# An antibody Fv against a Bacillota lyase/dioxygenase

The binder covered a stretch of β-sheet and an adjoining loop on a lyase/dioxygenase from Bacillota, a surface where aromatic and methionine side chains lay among charged ones. All structures and binding outcomes here were computed predictions, with no experiment behind them.

Target sequence: MIINKIGKVTIYVKDQEDAKDFWLNKVGFVLKFEQPMGPDFSWIEVGPSEDEFTTLVLYSREAMEQHDPSKIAHPSILFSTSDIESAYEKLKQNGVEVGEMLRMPFGNMFSFKDQDGNDYILREDK

Starting Fv: VH: QVQLQQSGPRLVRPSQTLSLTCAISGDSISTKASQWSWIRQSPSRGLEWLGRTVFILYWKNDYAVSVKSRITVNPDTSRNQFTLQLNSVTPEDTALYYCARGPGRRKPPRGMYFAYWGQGTLVTVSS VL: QSALTQPASVSGSPGQSITISCTGTSSNIGKKNRVNWYQQHPDKAPKVLLYEVNKRASGVSSRFSGSKSGNTASLTISGLQAEDQADYHCSSLASIDLFVFGGGTKLTVL

The predicted pose of the binder on its target:
Amino acid sequence: MIINKIGKVTIYVKDQEDAKDFWLNKVGFVLKFEQPMGPDFSWIEVGPSEDEFTTLVLYSREAMEQHDPSKIAHPSILFSTSDIESAYEKLKQNGVEVGEMLRMPFGNMFSFKDQDGNDYILREDK
Amino acid sequence: QVQLQQSGPRLVRPSQTLSLTCAISGDSISTKASQWSWIRQSPSRGLEWLGRTVFILYWKNDYAVSVKSRITVNPDTSRNQFTLQLNSVTPEDTALYYCARGPGRRKPPRGMYFAYWGQGTLVTVSS
Amino acid sequence: QSALTQPASVSGSPGQSITISCTGTSSNIGKKNRVNWYQQHPDKAPKVLLYEVNKRASGVSSRFSGSKSGNTASLTISGLQAEDQADYHCSSLASIDLFVFGGGTKLTVL
Repeated sequence: MIINKIGKVTIYVKDQEDAKDFWLNKVGFVLKFEQPMGPDFSWIEVGPSEDEFTTLVLYSREAMEQHDPSKIAHPSILFSTSDIESAYEKLKQNGVEVGEMLRMPFGNMFSFKDQDGNDYILREDK
Repeated sequence: QVQLQQSGPRLVRPSQTLSLTCAISGDSISTKASQWSWIRQSPSRGLEWLGRTVFILYWKNDYAVSVKSRITVNPDTSRNQFTLQLNSVTPEDTALYYCARGPGRRKPPRGMYFAYWGQGTLVTVSS
Repeated sequence: QSALTQPASVSGSPGQSITISCTGTSSNIGKKNRVNWYQQHPDKAPKVLLYEVNKRASGVSSRFSGSKSGNTASLTISGLQAEDQADYHCSSLASIDLFVFGGGTKLTVL
């Protein structure tokens, strides 16, 4: 086996504190790691639980613009949930912009936006 | 129960290298969950952060501009310690030196303050 | 000179409240919520009191509180006690060095 795990997925955010608020307080992720990397940015990792191996890195867009702006892109991420109706209502209650619920044979899904307007898909896999 | 125990010489001659060691107990530097810093204190400059080592994808070092050309901070995972080397010292480097660690994985796991400090080592640089 | 400015000394009587200021710039205090406060008794290492402006470290009395307005952070000690006599240091993140400290404030309890 050449690759054992997907370790980290990076998203580039306009403001790291706004991103932390979104993922921790509105989505309900936990903070996995946070250390200052430079004067104006930190290495920040969040994830669904303490035990989830894969983390989302909330990387400063400004810091990457200074280093290599060609790396700034938004990954297509499909998140999974066991109860999409409850997730939908909780995200709406927390003020998250959500799209229309799509009822699919392989699982219902909807999109949501983060604090910067980036899109994600949440799906209940059946 | 995290403890940082410092060791190293108290007297260093000008132009020599100041070397200090910070031994860690009650925690492991190998967990890579925190950052490990050296800070000094003098009457004229107060507390002055010198540098750190931290694991962010790899062991990364960050140093204060005032000492960047002379300082090295190294982790030693096999001995559960980290070290300071400050080259080409002058009497202006006379100070009380501390090692310090950021917060660990305790909640909240924030790494922007110094939660644990060593006992301090007064280093005098003179002939 | 320190990047963060603190008064050299402050004093108060038991039972009173006192405030210690820490003034910097928009880049290290005004736009940031990363101000920390440390207490240091004579011949002891600093001990963290507050982090992220107003959050108390574990085991720190609620008599210690923090705030920030513009480019100035403040530590307030209410119900002043004799054991509060110590040096107090603020710190934050800065653009030149990763961590910076204020010059320190000696609190005398009369």

Binder residues carry HC (heavy chain) or LC (light chain), and residues without either label belong to the target. Numbering runs sequentially along each chain and follows no antibody scheme.

## The CDR3 loops and the Glu34 strand

The first mutant combined HC R110N, HC M112L and LC L93F. HC Arg110 had formed a salt bridge with Glu34 while lying near Lys20, HC Met112 had rested against Glu34, and LC Leu93 against Pro36. Its predicted affinity, set against the start, came out far ahead, making it the running best.

The pose shifted. HC Asn110 hydrogen-bonded to the Glu34 backbone and touched Gln35, HC Leu112 covered Pro36, Met37 and Gly38, and LC Phe93 met Pro39. A closer fit along this strand and loop probably helped, though no single substitution could be credited.

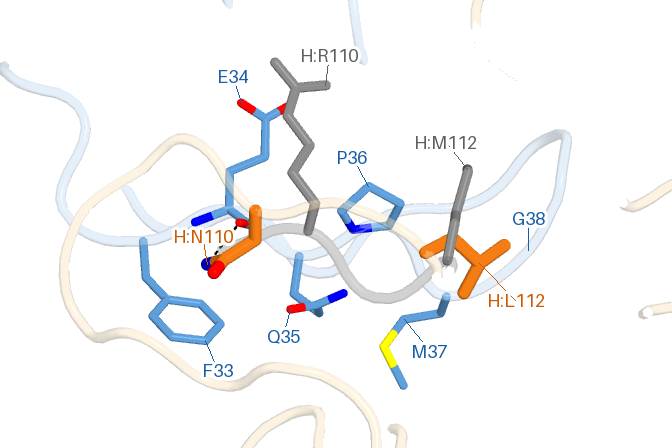
HC M112L and HC R110N beside target Phe33 to Gly38, with the old binder laid onto the new pose (old side chains gray, new ones orange, target residues blue). These views use one predicted model apiece and draw its polar contacts as dashes; some don't hold up in repeat predictions, and the text doesn't count them.

## The HC loops around Met37, Trp43 and His67

HC I56G, HC P103G and HC N110S came next. HC Ile56 had nestled against Met37, Phe41 and Trp43, its backbone hydrogen-bonded to Tyr59. HC Pro103 had grazed Gln35, and HC Asn110 had held the Glu34 backbone. Together they were predicted to weaken binding greatly. No reliable pose emerged, but the glycines plausibly removed hydrophobic packing and loosened their loops.

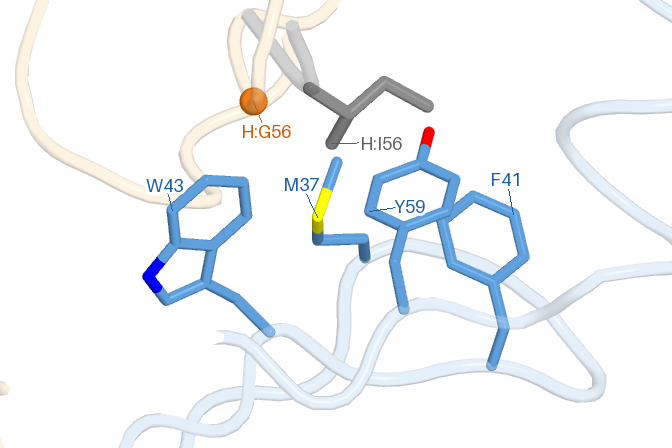
HC I56G with target Met37, Phe41, Trp43 and Tyr59.

HC Y58T replaced a CDR-H2 tyrosine that had leaned on the helix residue His67. When it was applied, modelled contact with the target weakened sharply. The binder could not be placed with confidence, perhaps because a short, branched threonine could not reach the helix as the ring had.

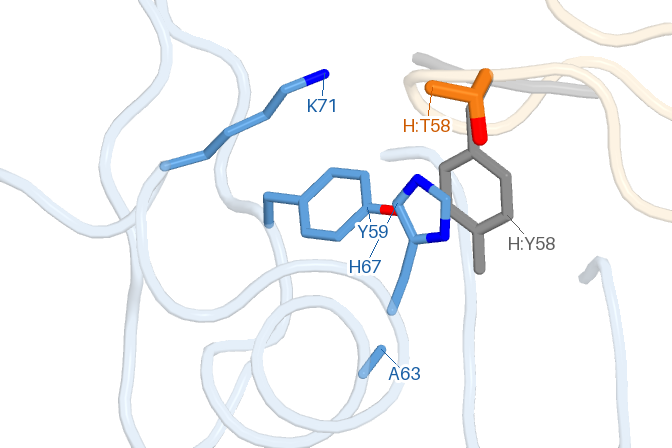
HC Y58T laid onto the earlier pose, near target Tyr59, Ala63 and His67.

HC A33W changed a CDR-H1 alanine tucked among Phe33, Gln35, Met37 and Trp43. With it installed, the Fv was predicted to be a far inferior binder. Its pose was uncertain, and the likely cause was an indole crowding a space suited to a methyl group.

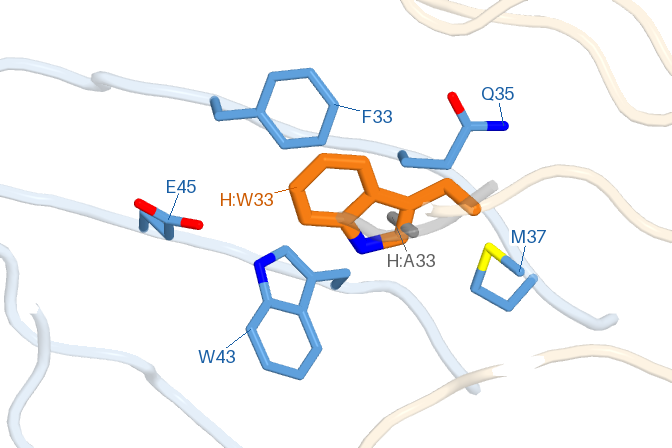
HC A33W among target Phe33, Gln35, Met37 and Trp43.

Another mutant carried HC K32W, HC R52M and LC A94L. HC Lys32 had touched Phe33 and paired with Glu45 near Lys8, HC Arg52 had hydrogen-bonded to the Met37 backbone, and LC Ala94 had brushed Pro39. Its computed affinity came out far behind the running best. HC Trp32 lay against Lys8 and Trp43, but the other new residues found no lasting partner, and HC Leu112 left Met37 and Gly38. The loosened hold around Met37 may have outweighed the new packing.

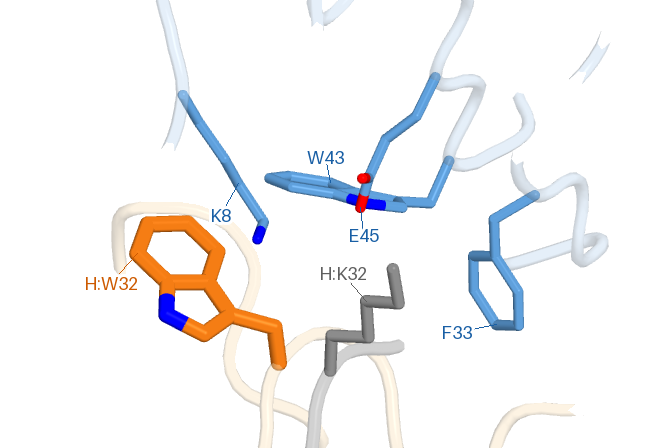
HC K32W with target Lys8, Phe33, Trp43 and Glu45.

HC Q35Y, HC I56K and LC R34F were tried together. HC Gln35 had contacted Met37, HC Ile56 the cluster of Met37, Phe41 and Trp43, and LC Arg34 had met Pro39. The set greatly weakened predicted binding. There was no dependable pose to inspect, although burying a lysine's charge in that cluster would probably be costly.

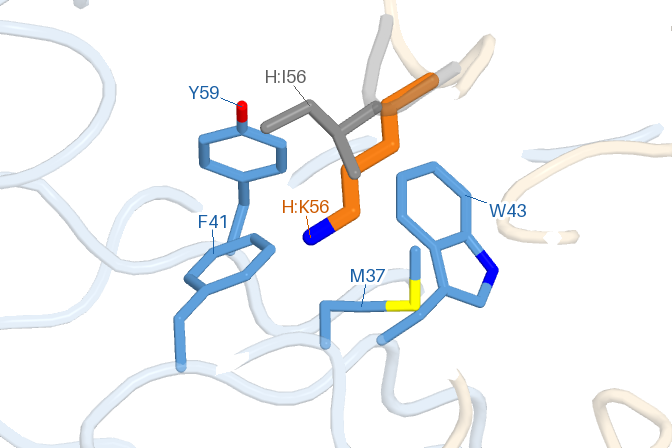
HC I56K laid onto the earlier pose, facing target Met37, Phe41 and Trp43.

HC Q35M alone exchanged the glutamine beside Met37 for a nonpolar side chain of similar length. When it was applied, contact with the target was predicted to strengthen, and this mutant became the running best. HC Met35 only grazed Met37, and HC Ile56 lost its contact there. However, HC Pro103 and the HC Gly104 backbone engaged Gln35, and HC Pro108 reached Phe33, so the benefit may have come indirectly through CDR-H3.

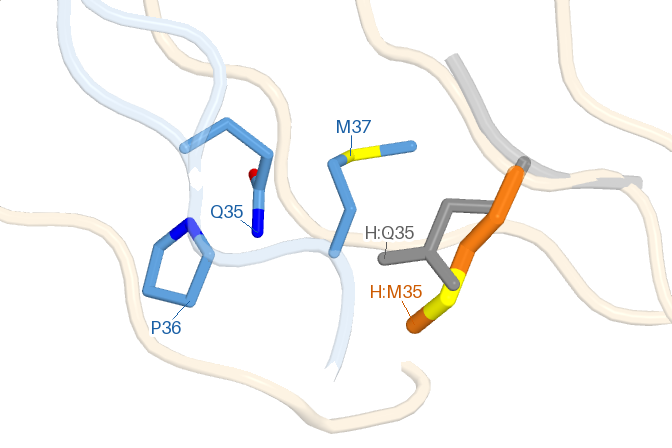
HC Q35M beside target Gln35, Pro36 and Met37.

## CDR-H3 and its neighbouring loops

HC P103A, HC N110T and LC R34W followed. HC Pro103 and HC Asn110 had both touched Gln35, the latter also bonding to the Glu34 backbone, while LC Arg34 had skimmed Pro39 and Asp40. With these installed, the Fv was modelled as a far poorer binder. LC Trp34 sat against Pro39, but HC Ala103 and HC Thr110 made no stable contact, and HC Gly104 and HC Pro108 lost theirs. CDR-H3 seemed to have eased away from the strand.

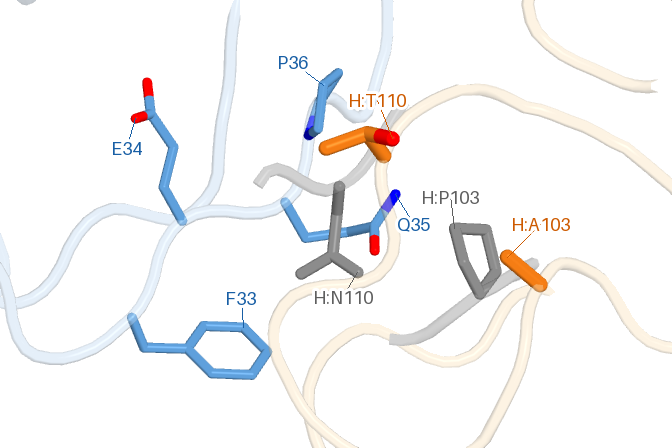
HC N110T and HC P103A along target Phe33 to Pro36.

The next mutant joined HC R52F, HC I56F and HC R105H. HC Arg52 had bonded to the Met37 backbone, HC Ile56 had met Phe41, Trp43 and Tyr59, and HC Arg105 had just reached Phe33. Its expected affinity fell far behind the running best, and no trustworthy pose was found. Phenylalanine could not replace the arginine's hydrogen bond, and a ring at HC position 56 may have been too bulky.

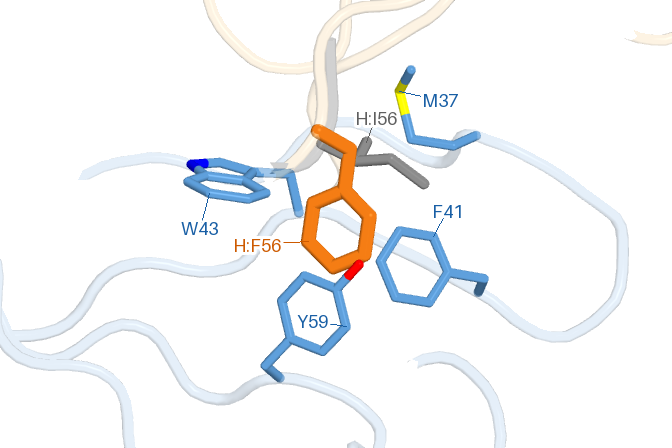
HC I56F laid onto the earlier pose, with target Met37, Phe41, Trp43 and Tyr59.

HC L57M, HC Y58V and HC G104S were combined. HC Leu57 had lain against Trp43, Tyr59 and Met64, HC Tyr58 against Met64 and His67, and the HC Gly104 backbone had bonded to Gln35. They weakened computed binding severely and left the pose unresolved. Losing the ring at HC position 58 was a plausible cause, as with threonine, although the other substitutions could have contributed.

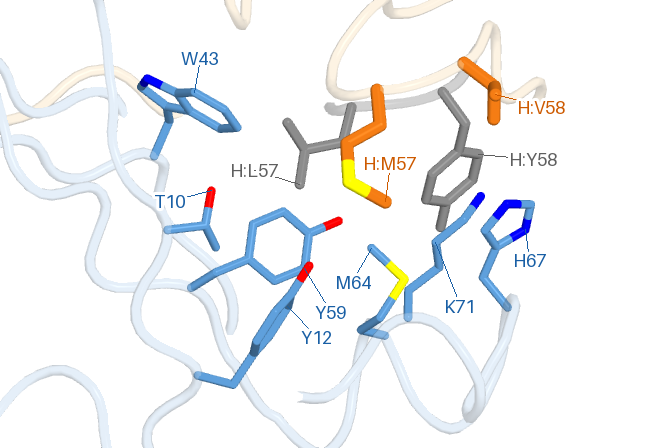
HC L57M and HC Y58V laid onto the earlier pose, near target Trp43, Tyr59, Met64 and His67.

HC K32I, HC P109R and HC N110T were then tried. HC Lys32 had touched Phe33, HC Pro109 had lacked a regular partner, and HC Asn110 had engaged Gln35 and the Glu34 backbone. When they were applied, predicted contact with the target strengthened, and all were carried forward in the running best.

HC Ile32 packed against Lys8 and Trp43, and HC Arg109 formed a salt bridge with Glu34 despite nearby Lys20. HC Thr110 hydrogen-bonded to Gln35 and the Glu34 backbone, including a main-chain pairing. These gains probably outweighed the contacts lost at HC Pro103, HC Gly104 and HC Pro108. The same threonine had made no stable contact alongside HC P103A and LC R34W, so its role apparently depended on context.

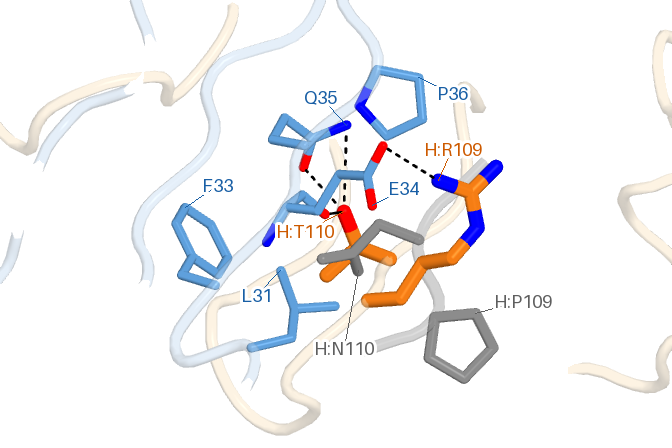
HC N110T and HC P109R with target Leu31 and Phe33 to Pro36.

## The Met64 helix, the Pro39 loop and the sheet face

HC Y58F, LC F93W and LC L98F were made together. HC Tyr58 had contacted Met64 and His67, LC Phe93 had covered Pro39, and LC Leu98 had lightly touched Met37 to Pro39. With them installed, the Fv was predicted to be a roughly equivalent binder, and the running best stood. HC Phe58 kept the helix contacts, LC Trp93 added Gly38, and LC Phe98 sat more fully on Met37 to Pro39. Extra packing there apparently offered little.

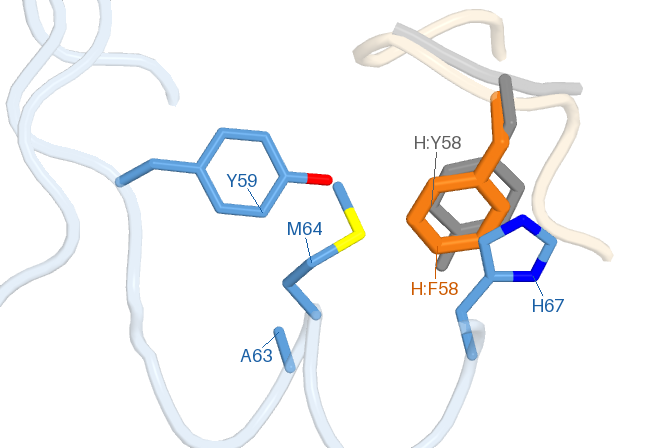
HC Y58F against target Tyr59, Ala63, Met64 and His67.

HC I32R and HC R109P accompanied HC Y58F in another mutant. HC Ile32 had rested on Lys8 and Trp43, HC Arg109 had paired with Glu34, and HC Tyr58 had lain on the helix. Predicted affinity came out far behind the running best. HC Phe58 held its place, while HC Arg32 touched Phe33 and paired with Glu45 but sat near the positive Lys8. HC Pro109 lost the Glu34 salt bridge. The changes at HC positions 32 and 109 were therefore the likelier causes.

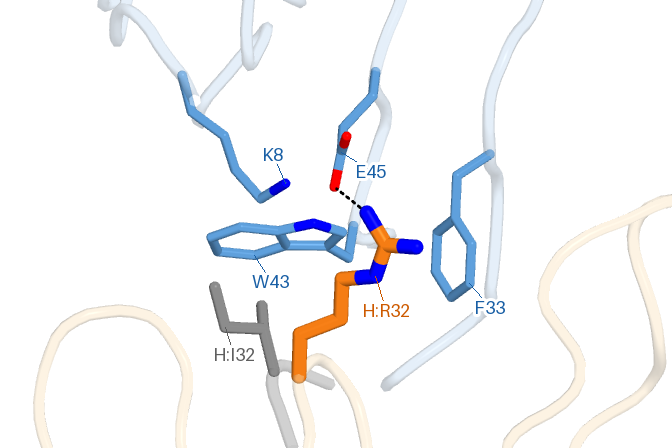
HC I32R with target Lys8, Phe33, Trp43 and Glu45.

HC A33L, HC P108T and HC L112I came next. HC Ala33 had touched Gln35 and Trp43, HC Pro108 had met Leu31 and the Glu34 backbone, and HC Leu112 had spanned Pro36 to Gly38. The set was predicted to weaken binding substantially. HC Thr108 preserved the proline's contacts, but HC Ile112 retained only Pro36. HC Leu33 met Phe33, Met37 and Trp43 while HC Met35 lost its packing, suggesting that added bulk displaced CDR-H1.

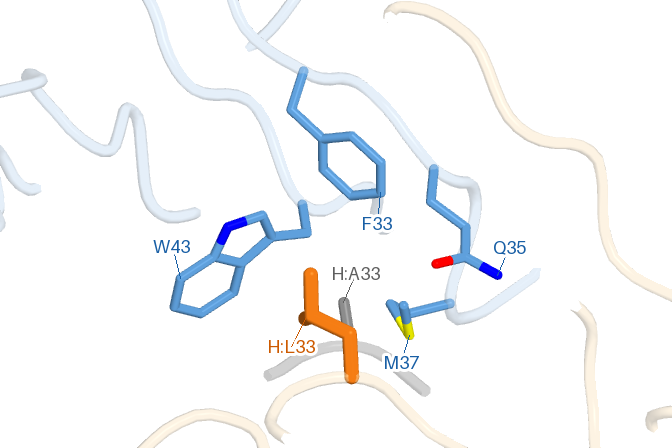
HC A33L among target Phe33, Gln35, Met37 and Trp43.

HC Y58F on its own removed the hydroxyl from the ring lying on Met64 and His67. When it was applied, modelled contact persisted essentially unchanged, and the running best kept its tyrosine. Phenylalanine touched the same residues, implying that the ring mattered and the hydroxyl was dispensable.

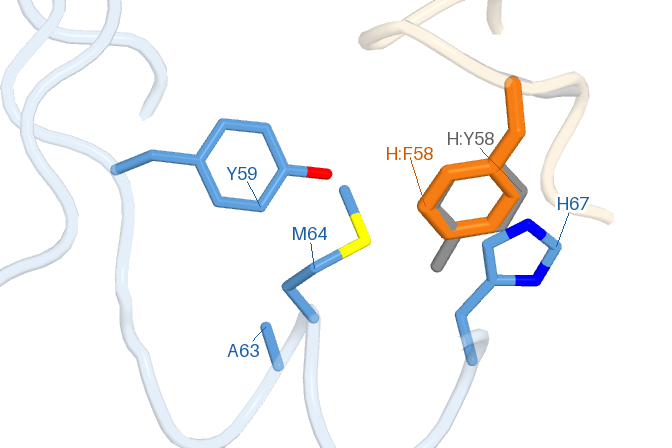
HC Y58F beside target Met64 and His67.

HC I32S, HC Y58F and HC G102V formed a further mutant. HC Ile32 had contacted Lys8 and Trp43, HC Tyr58 had met the helix, and HC Gly102 had made no consistent contact. With these installed, the Fv was expected to be an inferior binder. HC Ser32 kept only Trp43, HC Phe58 kept only His67, and HC Val102 scarcely reached Gln35. Since HC Y58F alone was neutral, the smaller serine or the loss of a flexible glycine was probably responsible.

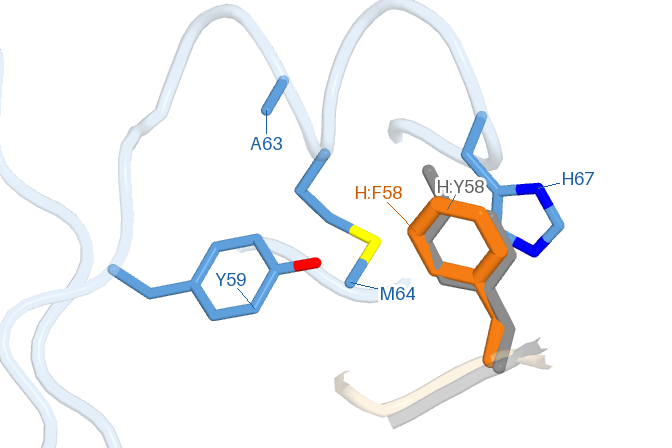
HC Y58F near target Tyr59, Ala63, Met64 and His67.

HC A33T, HC R105K and HC T110I were also combined. HC Ala33 had touched Gln35 and Trp43, HC Arg105 had met Phe33 and paired with Glu45, and HC Thr110 had hydrogen-bonded to Glu34 and Gln35. Computed affinity finished far behind the running best. HC Lys105 lost the salt bridge, and HC Ile110 packed against Phe33 and Gln35 but kept only its main-chain hydrogen bond. HC Thr33 added Phe33 and Met37 as HC Met35 disengaged. Lost polar bonds and crowding in CDR-H1 may both have counted.

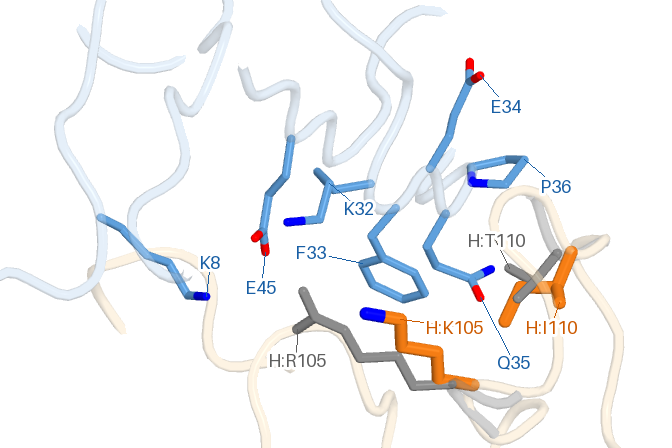
HC T110I and HC R105K with target Phe33, Glu34, Gln35 and Glu45.

## The whole interface

The best design carried HC K32I, HC Q35M, HC P109R, HC R110T, HC M112L and LC L93F. Its interface was modelled with confidence, and its predicted binding was far better than that of the start.

Best Fv: VH: QVQLQQSGPRLVRPSQTLSLTCAISGDSISTIASMWSWIRQSPSRGLEWLGRTVFILYWKNDYAVSVKSRITVNPDTSRNQFTLQLNSVTPEDTALYYCARGPGRRKPRTGLYFAYWGQGTLVTVSS VL: QSALTQPASVSGSPGQSITISCTGTSSNIGKKNRVNWYQQHPDKAPKVLLYEVNKRASGVSSRFSGSKSGNTASLTISGLQAEDQADYHCSSFASIDLFVFGGGTKLTVL

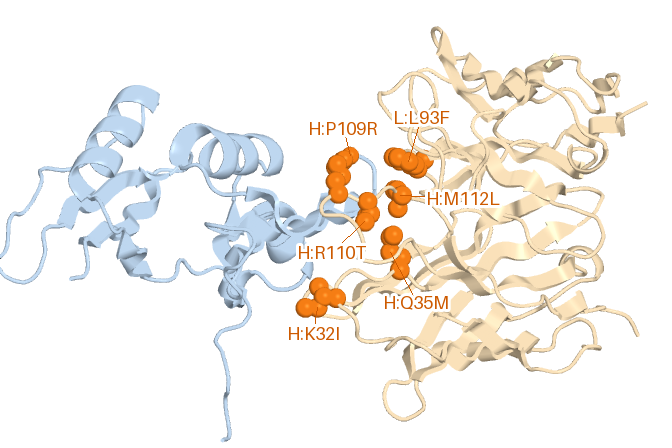
The whole complex, with the target pale blue, the binder pale orange and side chains that differ from the start as orange spheres.

The predictions favored a closely fitted hydrophobic centre over Met37, Phe41 and Trp43, made of a small HC Ala33 with nonpolar HC Ile32, HC Met35, HC Ile56 and HC Leu57. The helix called for an aromatic ring at HC position 58, either tyrosine or phenylalanine. Around that centre, the favored design used HC Arg52 and HC Thr110 to hydrogen-bond to the target backbone, and HC Arg105 and HC Arg109 to pair with Glu45 and Glu34 respectively. HC Leu112 and LC Phe93 covered Pro36 to Pro39.

The clearest things to avoid were tryptophan at HC position 33 and a short, branched residue at HC position 58. On the less direct evidence of combined substitutions, the predictions also disfavored glycine, lysine or a ring at HC position 56, even modest enlargement of HC Ala33, and giving up the polar bonds around the hydrophobic centre.